The target was a Fido domain-containing protein from Alphaproteobacteria, or possibly one domain of it.

Target sequence: MKPPVWVPLAAVFVIHDRQIARHGGGAGLRDRALLESGCSRPLNLWAYGSPSLEELSAAYAFGIVKAHAFIDGNKRTAFVTAITFLRLNDLVFRPDPVGGVQMMEGLAAGTVSEADFATWLQEGTTPLAS

Starting nanobody binder, numbered sequentially along the chain: QVQLQESGGGLVQAGGSLRLSCAASGNSFIRGPMGWYRQAPGKEREFVAAILYGGNTRYADSVKGRFTISRDNAKNTVYLQMNSLKPEDTAVYYCASLLYGYWGQGTQVTVSS

Structure prediction before any mutation:
């Protein structure tokens, strides 16, 4: 059984820094404990069951966006972290950019469930050629 | 920053027991999931066991019922009790902080027939 390759918390901070530099907004972390809790969601899901990689990726997006631990850039950080997780696990997700914004807004607002988000990821994910 | 130090490895006969320890520093370990992995020569690193902050555990099928992961949050330490050891358990065992992506240097476990 091959375990998932996890996104380390330091990588989440690098991702966030890049999103702020590219797209603007206030830098900074409001609550480290909430971010740690959000980033633990995929690990918790994995410990209790047999989730797919896309379900784990959705758990990253959901955990980070709902934690809302950064001053700005939470949705963008959540999405890029989820995509990075897929890439680390040999999956490529190529979103339509407008669709990606809409899905992240829905996830943050609760109009898109974590399960629906996972299904969306699965529909757009392809294996990385080795 | 978290630094992980494994100890307790060694040579043991099949059917024997060993207890591995992983001492960690920093407040992140206390609240984050921890795991044990192993790598035999010429093979990929494989999952052995994980423990969440709240005490819930997960085991690879190959070690379930023989190995027990536990943690002492006050000592910032994770343990792996390995019973009924088999030659197939021979590997370098690594402790990991799964949330932070930190790994120890590994400790060798060798199980002779």
């Amino acid at each position: 059984m091959k375990p998932p390759v996890w996104v380390p918390l330091a990588a989440v901070f690098v991702i966030h820094d890049r999103q702020i530099a590219r797209h603007g907004g206030g830098a900074g972390l409001r609550d480290r404990a909430l971010l740690e809790s959000g980033c633990s969601r995929p690990l918790n899901l994995w410990a209790y069951g047999s989730p797919s990689l896309e379900e784990l990726s959705a758990a990253y997006a959901f955990g980070i966006v709902k934690a809302h631990a950064f001053i700005d850039g939470n949705k963008r950080t959540a999405f890029v972290t989820a995509i990075t997780f897929l890439r680390l696990n040999d999956l490529v997700f190529r979103p339509d950019p407008v669709g990606g914004v809409q899905m992240m807004e829905g996830l943050a607002a609760g109009t898109v469930s974590e399960a629906d988000f996972a299904t969306w990821l699965q529909e757009g994910t392809t294996p990385l050629a080795s | 920053q978290v630094q992980l130090q494994e100890s307790g490895g060694g040579l043991v006969q099949a059917g024997g027991s060993l207890r591995l320890s992983c001492a960690a520093s920093g407040n992140s370990f206390i609240r984050g999931p921890m795991g044990w992995y192993r790598q035999a020569p010429g093979k990929e690193r494989e999952f052995v066991a994980a423990i969440l902050y709240g005490g819930n555990t997960r085991y690879a099928d190959s070690v379930k019922g023989r190995f027990t992961i536990s943690r002492d949050n006050a000592k910032n330490t994770v343990y792996l009790q390995m019973n009924s050891l088999k030659p197939e358990d021979t590997a370098v065992y690594y402790c990991a902080s799964l949330l932070y992506g930190y790994w120890g240097q590994g400790t060798q476990v060798t199980v002779s027939s």

All structures and binding effects described here came from computation, and none was measured.

The first step put proline in place of Arg58 in the binder's CDR2 and asparagine in place of Tyr100 in CDR3. The variant ranked far worse and could not be placed reliably on the target. Arg58 had hydrogen-bonded to the backbone of target Trp46 and Gly49, which proline cannot do. Tyr100 had rested against target Leu9 and Glu36 and hydrogen-bonded to the latter. Either loss could have been responsible, and the starting design remained the parent.

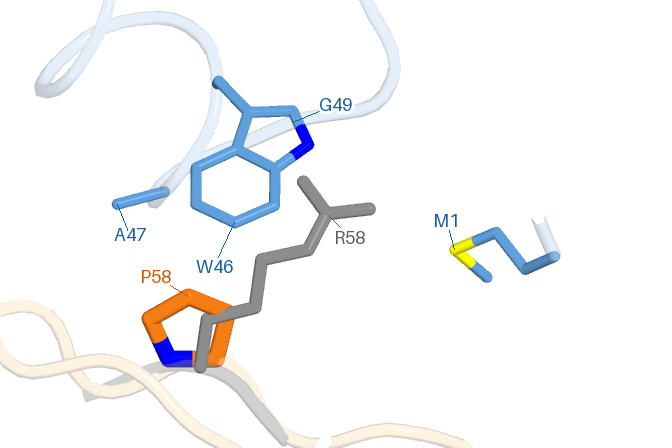
Proline in place of Arg58, overlaid on the parent's pose near target Trp46, Ala47 and Gly49, with the old side chain gray, the new one orange and target residues blue. These views use one predicted model apiece and draw its polar contacts as dashes; some don't hold up in repeat predictions, and the text doesn't count them.

Lysine in place of Arg58, on its own, gave a better predicted binder, which became the parent. Like arginine, it hydrogen-bonded to the backbone of target Trp46 and Gly49 and lay along Trp46 and Ala47. A long, positively charged side chain plausibly suits this spot, where a target helix ends and backbone carbonyls tend to be exposed. The matching contacts did not explain lysine's advantage.

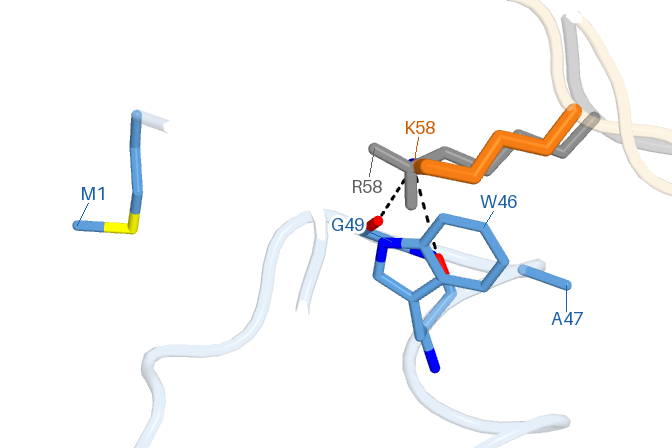
Lysine in place of Arg58, with target Trp46, Ala47 and Gly49.

With aspartate in place of Ala50 in CDR2, the modelled interaction got weaker. Both residues touched target Trp46, so the contact survived but changed in character. A carboxylate pressed against an indole ring probably gives up water without gaining a charged partner, a cost that alanine's methyl group avoids. Ala50 was kept.

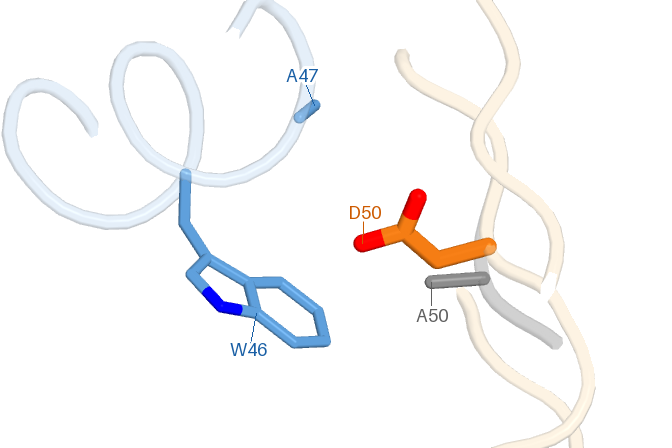
Aspartate in place of Ala50, with target Trp46 and Ala47.

Tyrosine in place of Leu98 in CDR3 was predicted to diminish binding greatly. It met the same target residues as leucine, Trp6 and Leu43, and binder Arg31 gained a salt bridge to target Glu36. However, binder Leu52, Leu99 and Tyr100 lost their packing against target Tyr48, Leu43 and Glu36, respectively. The larger ring appeared to disturb the fit across the interface, and the parent was retained.

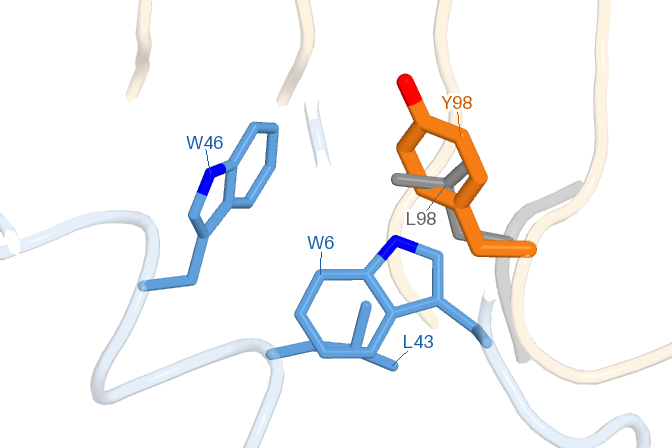
Tyrosine in place of Leu98, with target Trp6, Leu43 and Trp46.

Isoleucine in place of Leu52 in CDR2 left the ranking essentially unchanged. Leucine had touched target Asn44, Ala47 and Tyr48; its isomer kept Asn44 and Tyr48 but not Ala47, and binder Leu99 lost contact with target Leu43. The exact shape of this side chain seemed to matter little. The substitution was not carried forward.

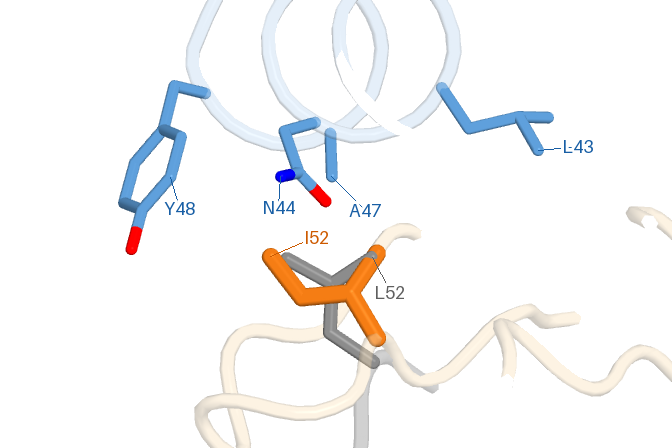
Isoleucine in place of Leu52, with target Asn44, Ala47 and Tyr48.

The next step, alanine in place of Gly101 in CDR3, was inferior by the score. The added methyl group turned a glancing contact with target Pro8 into a firmer one, but binder Leu98 came away from target Trp6 and binder Leu52 from target Tyr48. Glycine may allow a close approach or a loop conformation that a side chain hinders, and it stayed in the parent.

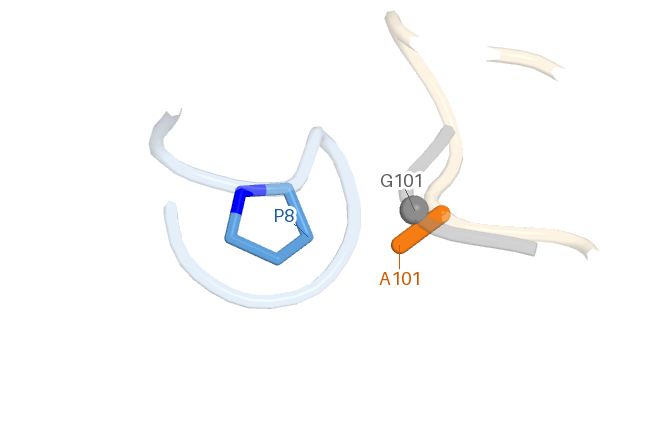
Alanine in place of Gly101, with target Pro8.

Phenylalanine in place of Leu52, serine in place of Asn56 and proline in place of Leu99 together made a much poorer predicted binder, with no dependable bound arrangement. In the parent, the two CDR2 residues flanked target Tyr48. Leu99 in CDR3 touched target Glu36, Cys39 and Leu43 and formed a backbone-to-backbone hydrogen bond with target Leu9. Proline lacks an amide hydrogen and constrains the chain, so it may have disrupted that pairing, but its effect was not isolated. All three were discarded.

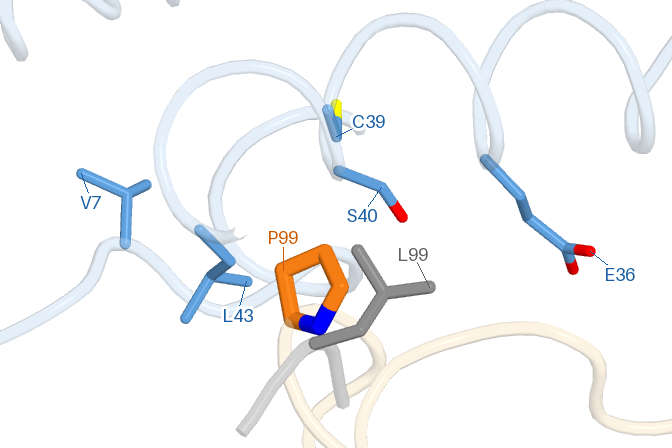
Proline in place of Leu99, with target Val7, Glu36, Cys39 and Leu43.

Glutamate in place of Leu52 ranked far worse than the parent. It hydrogen-bonded to target Tyr48 and still touched Ala47, but gave up leucine's packing against Asn44 and Tyr48. The new bond probably could not repay the cost of partly burying a negative charge on this uncharged stretch of helix. Leu52 was retained.

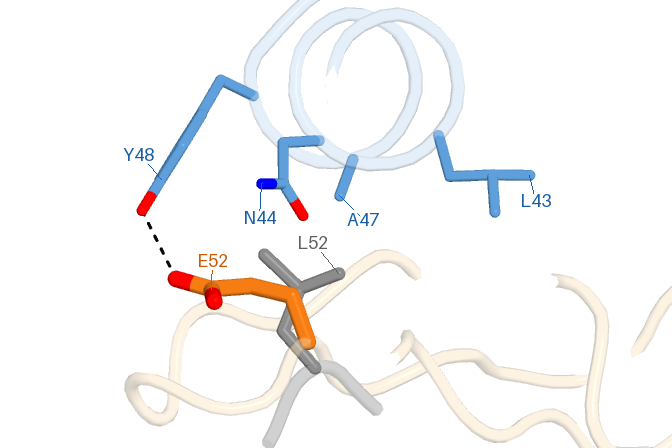
Glutamate in place of Leu52, with target Asn44, Ala47 and Tyr48.

When phenylalanine in place of Lys58 was combined with arginine in place of Tyr100, the modelled interaction became much weaker and its geometry uncertain. Phenylalanine has no side-chain donor for the backbone of target Trp46 and Gly49. Arginine could in principle pair with target Glu36, but it removed the aromatic ring that had lain against target Leu9. The two effects could not be separated, and neither substitution was kept.

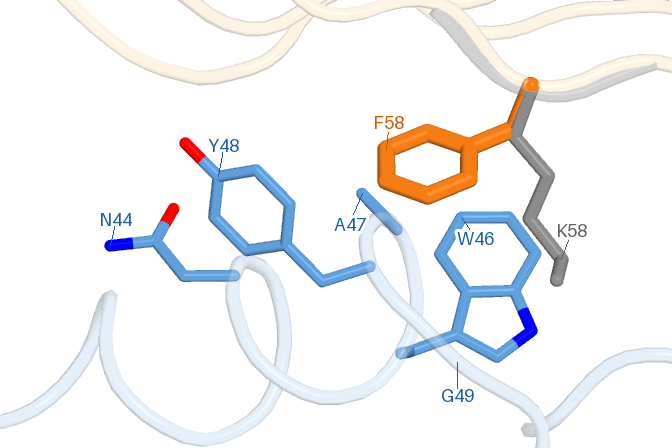
Phenylalanine in place of Lys58, overlaid on the parent's pose near target Trp46, Ala47 and Gly49.

Aspartate in place of Leu98 with valine in place of Leu99 was far inferior by the score and yielded no trustworthy complex. The parent's adjacent leucines had covered a largely nonpolar surface formed by target Trp6, Cys39 and Leu43. Aspartate brought a charge to that surface while valine shortened the reach of the loop. Either could have contributed, and both leucines stayed.

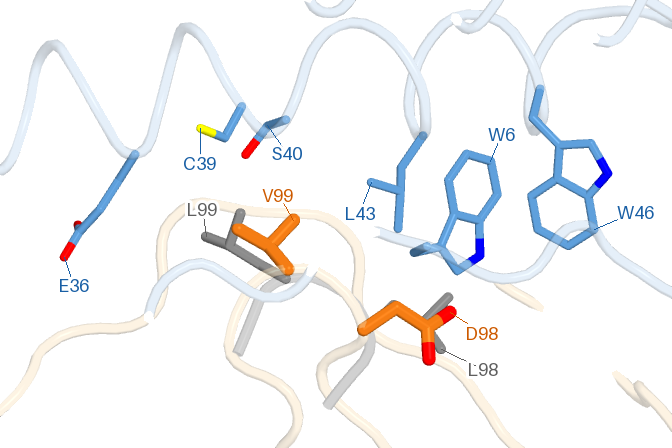
Aspartate in place of Leu98 and valine in place of Leu99, with target Trp6, Glu36, Cys39 and Leu43.

Phenylalanine in place of both Leu99 and Tyr100 was predicted to diminish binding sharply, leaving the binder's position unresolved. At position 99, a rigid ring had to occupy the space leucine had filled against target Glu36, Cys39 and Leu43. At position 100, the ring remained but lacked the hydroxyl for hydrogen bonding to target Glu36. This step could not distinguish crowding from a lost bond, and the parent stood.

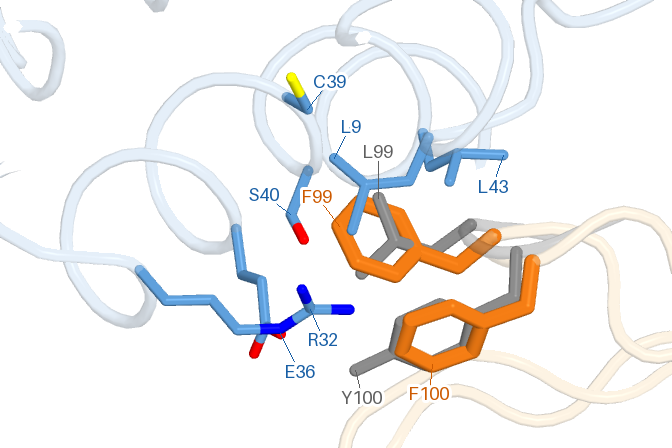
Phenylalanine in place of Leu99 and Tyr100, with target Leu9, Glu36, Cys39 and Leu43.

Two CDR1 substitutions, threonine in place of Ser28 and valine in place of Pro33, were together predicted to boost binding, and both entered the parent. Neither residue at position 28 made a persistent contact with the target, while valine touched target Leu43 as proline had. Valine may have fitted that nonpolar neighbor better, or the loop may have settled differently. The contacts did not show which substitution helped.

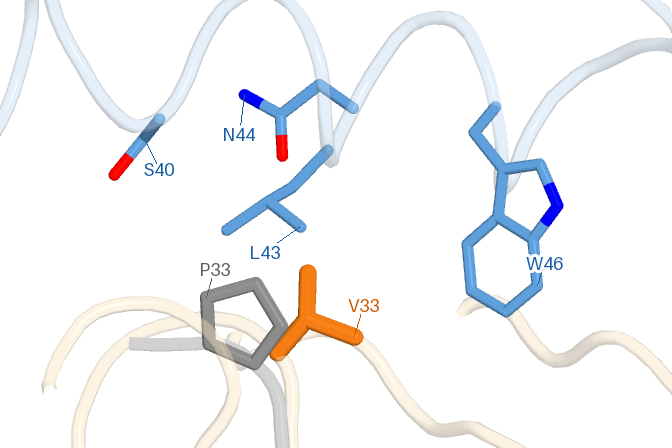
Valine in place of Pro33, with target Ser40, Leu43 and Trp46.

Histidine in place of Tyr100, together with leucine in place of Gly101, gave a poorer predicted binder. Histidine stayed against target Leu9 but lost tyrosine's packing and hydrogen bond with Glu36. Leucine reached target Trp6 and Pro8, where glycine had only grazed Pro8. As with alanine earlier, more contact at position 101 came without a better result, although the shorter ring at position 100 may also have been responsible. Neither was adopted.

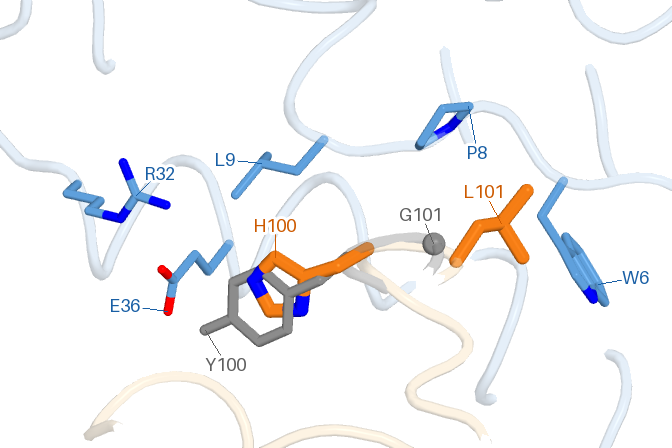
Histidine in place of Tyr100 and leucine in place of Gly101, with target Trp6, Pro8, Leu9 and Glu36.

A variant with isoleucine in place of Lys58 and valine in place of Leu98 ranked far worse, and no credible binding mode emerged. Isoleucine could not reproduce lysine's hydrogen bonds to the backbone of target Trp46 and Gly49, and valine may have been too short to span target Trp6 and Leu43. Each variant lacking a basic residue at position 58 had fared badly, but always alongside a second substitution. The parent was unchanged.

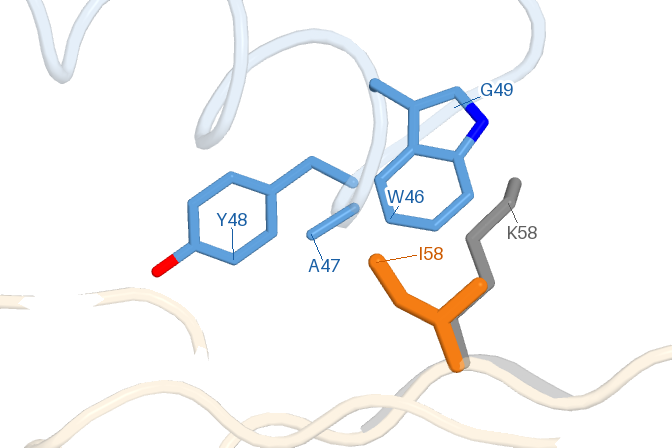
Isoleucine in place of Lys58, overlaid on the parent's pose near target Trp46, Ala47 and Gly49.

Valine in place of Leu99 and histidine in place of Tyr100 weakened the modelled interaction and were set aside. Valine preserved the backbone bond to target Leu9 and the contacts with Cys39 and Leu43, but no longer reached Glu36. Histidine hydrogen-bonded to target Glu36 while losing tyrosine's packing against it and Leu9, and binder Leu98 lost target Trp6. The smaller pair seemed able to hold the loop in position while covering less of the surface.

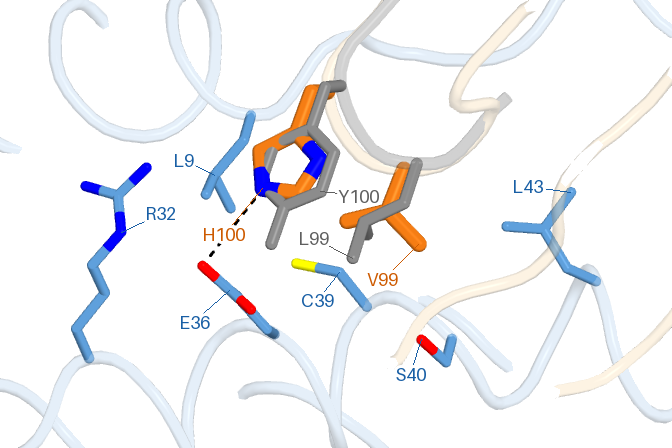
Valine in place of Leu99 and histidine in place of Tyr100, with target Leu9, Glu36, Cys39 and Leu43.

The following step combined alanine in place of Val33, glycine in place of Asn56 and arginine in place of Lys58. It ranked about level with the parent, which was kept. Alanine still touched target Leu43, and arginine made the same backbone hydrogen bonds as lysine, whereas glycine only brushed target Tyr48, against which asparagine had rested. These positions appeared to have some latitude, though opposing effects could have cancelled.

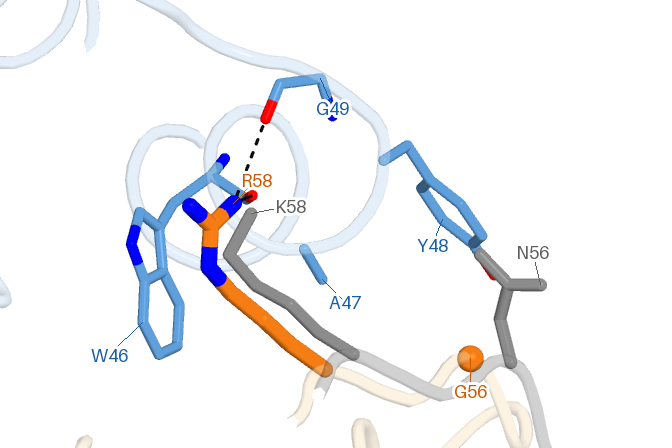
Arginine in place of Lys58 and glycine in place of Asn56, with target Trp46, Ala47, Tyr48 and Gly49.

Phenylalanine in place of Leu99, this time alone, made a far poorer predicted binder with no well-defined placement. This substitution was thus sufficient to unsettle the complex even with Tyr100 intact. Since leucine and valine had both supported the backbone bond to target Leu9, the likely explanation was that the space beside target Cys39 and Leu43 accepts an aliphatic group but not a bulky ring. Leu99 remained.

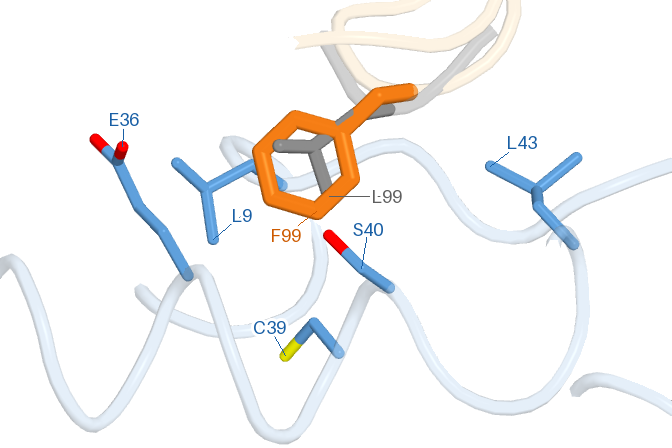
Phenylalanine in place of Leu99, with target Leu9, Glu36, Cys39 and Leu43.

Leucine in place of Ile30 in CDR1, with threonine in place of both Leu52 and Asn56, was superior by the score, and all three were carried forward. Position 30 had no lasting target contact before or after. Thr56 lay against target Tyr48 as asparagine had, while Thr52 only skimmed target Asn44, Ala47 and Tyr48, giving up leucine's closer contact with the latter two. Extensive packing at position 52 therefore seemed dispensable, but the contacts neither explained the gain nor singled out its source.

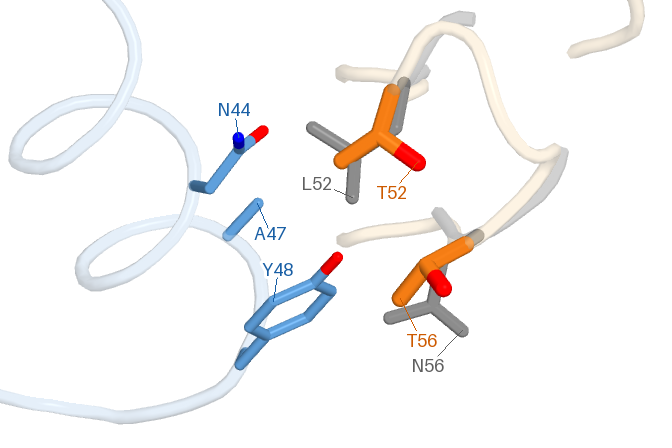
Threonine in place of Leu52 and Asn56, with target Asn44, Ala47 and Tyr48.

This variant was the best design overall. It ranked far better than the starting nanobody and had a confidently predicted interface, with Thr28, Leu30, Val33, Thr52, Thr56 and Lys58 as its accumulated substitutions.

Final sequence: QVQLQESGGGLVQAGGSLRLSCAASGNTFLRGVMGWYRQAPGKEREFVAAITYGGTTKYADSVKGRFTISRDNAKNTVYLQMNSLKPEDTAVYYCASLLYGYWGQGTQVTVSS

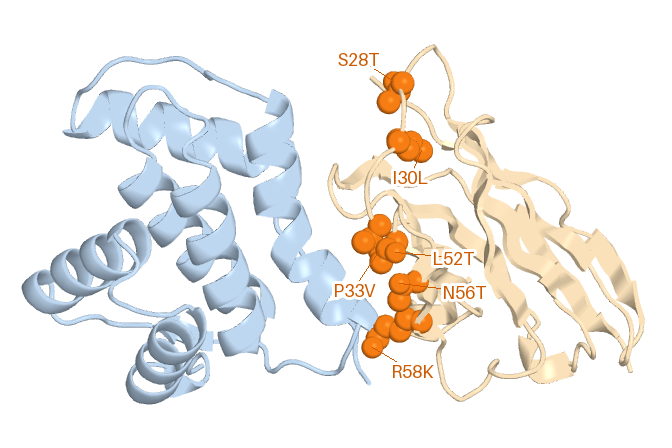
The whole final complex, with the target pale blue, the binder pale orange and side chains that differ from the start shown as orange spheres.

For this target, the predictions favored keeping binder positions 98 to 101 in CDR3 as they began. Leu98 spanned target Trp6 and Leu43, Leu99 fitted against Glu36 and Cys39 while pairing with the Leu9 backbone, and Tyr100 supplied both a ring against Leu9 and a hydrogen bond to Glu36. Glycine was preferred at position 101.

Around target Trp46, they favored a long, basic donor at binder position 58, with lysine ahead of arginine in the only direct comparison, and a small nonpolar residue at position 50. Binder framework residues Phe47, against target Pro3 and Trp46, and Tyr37, against Pro3, also contributed contacts but were never varied. Compact, uncharged residues suited binder position 33 beside target Leu43 and positions 52 and 56 beside target Tyr48.

The predictions argued against acidic residues at binder positions 50 and 52, aromatic rings at 98 and 99, and added bulk at 101. Removing the donor at 58 or replacing Tyr100 also looked unfavorable, although these were tested only in combinations. A new hydrogen bond or salt bridge did not improve the predicted binding when the surrounding fit was lost.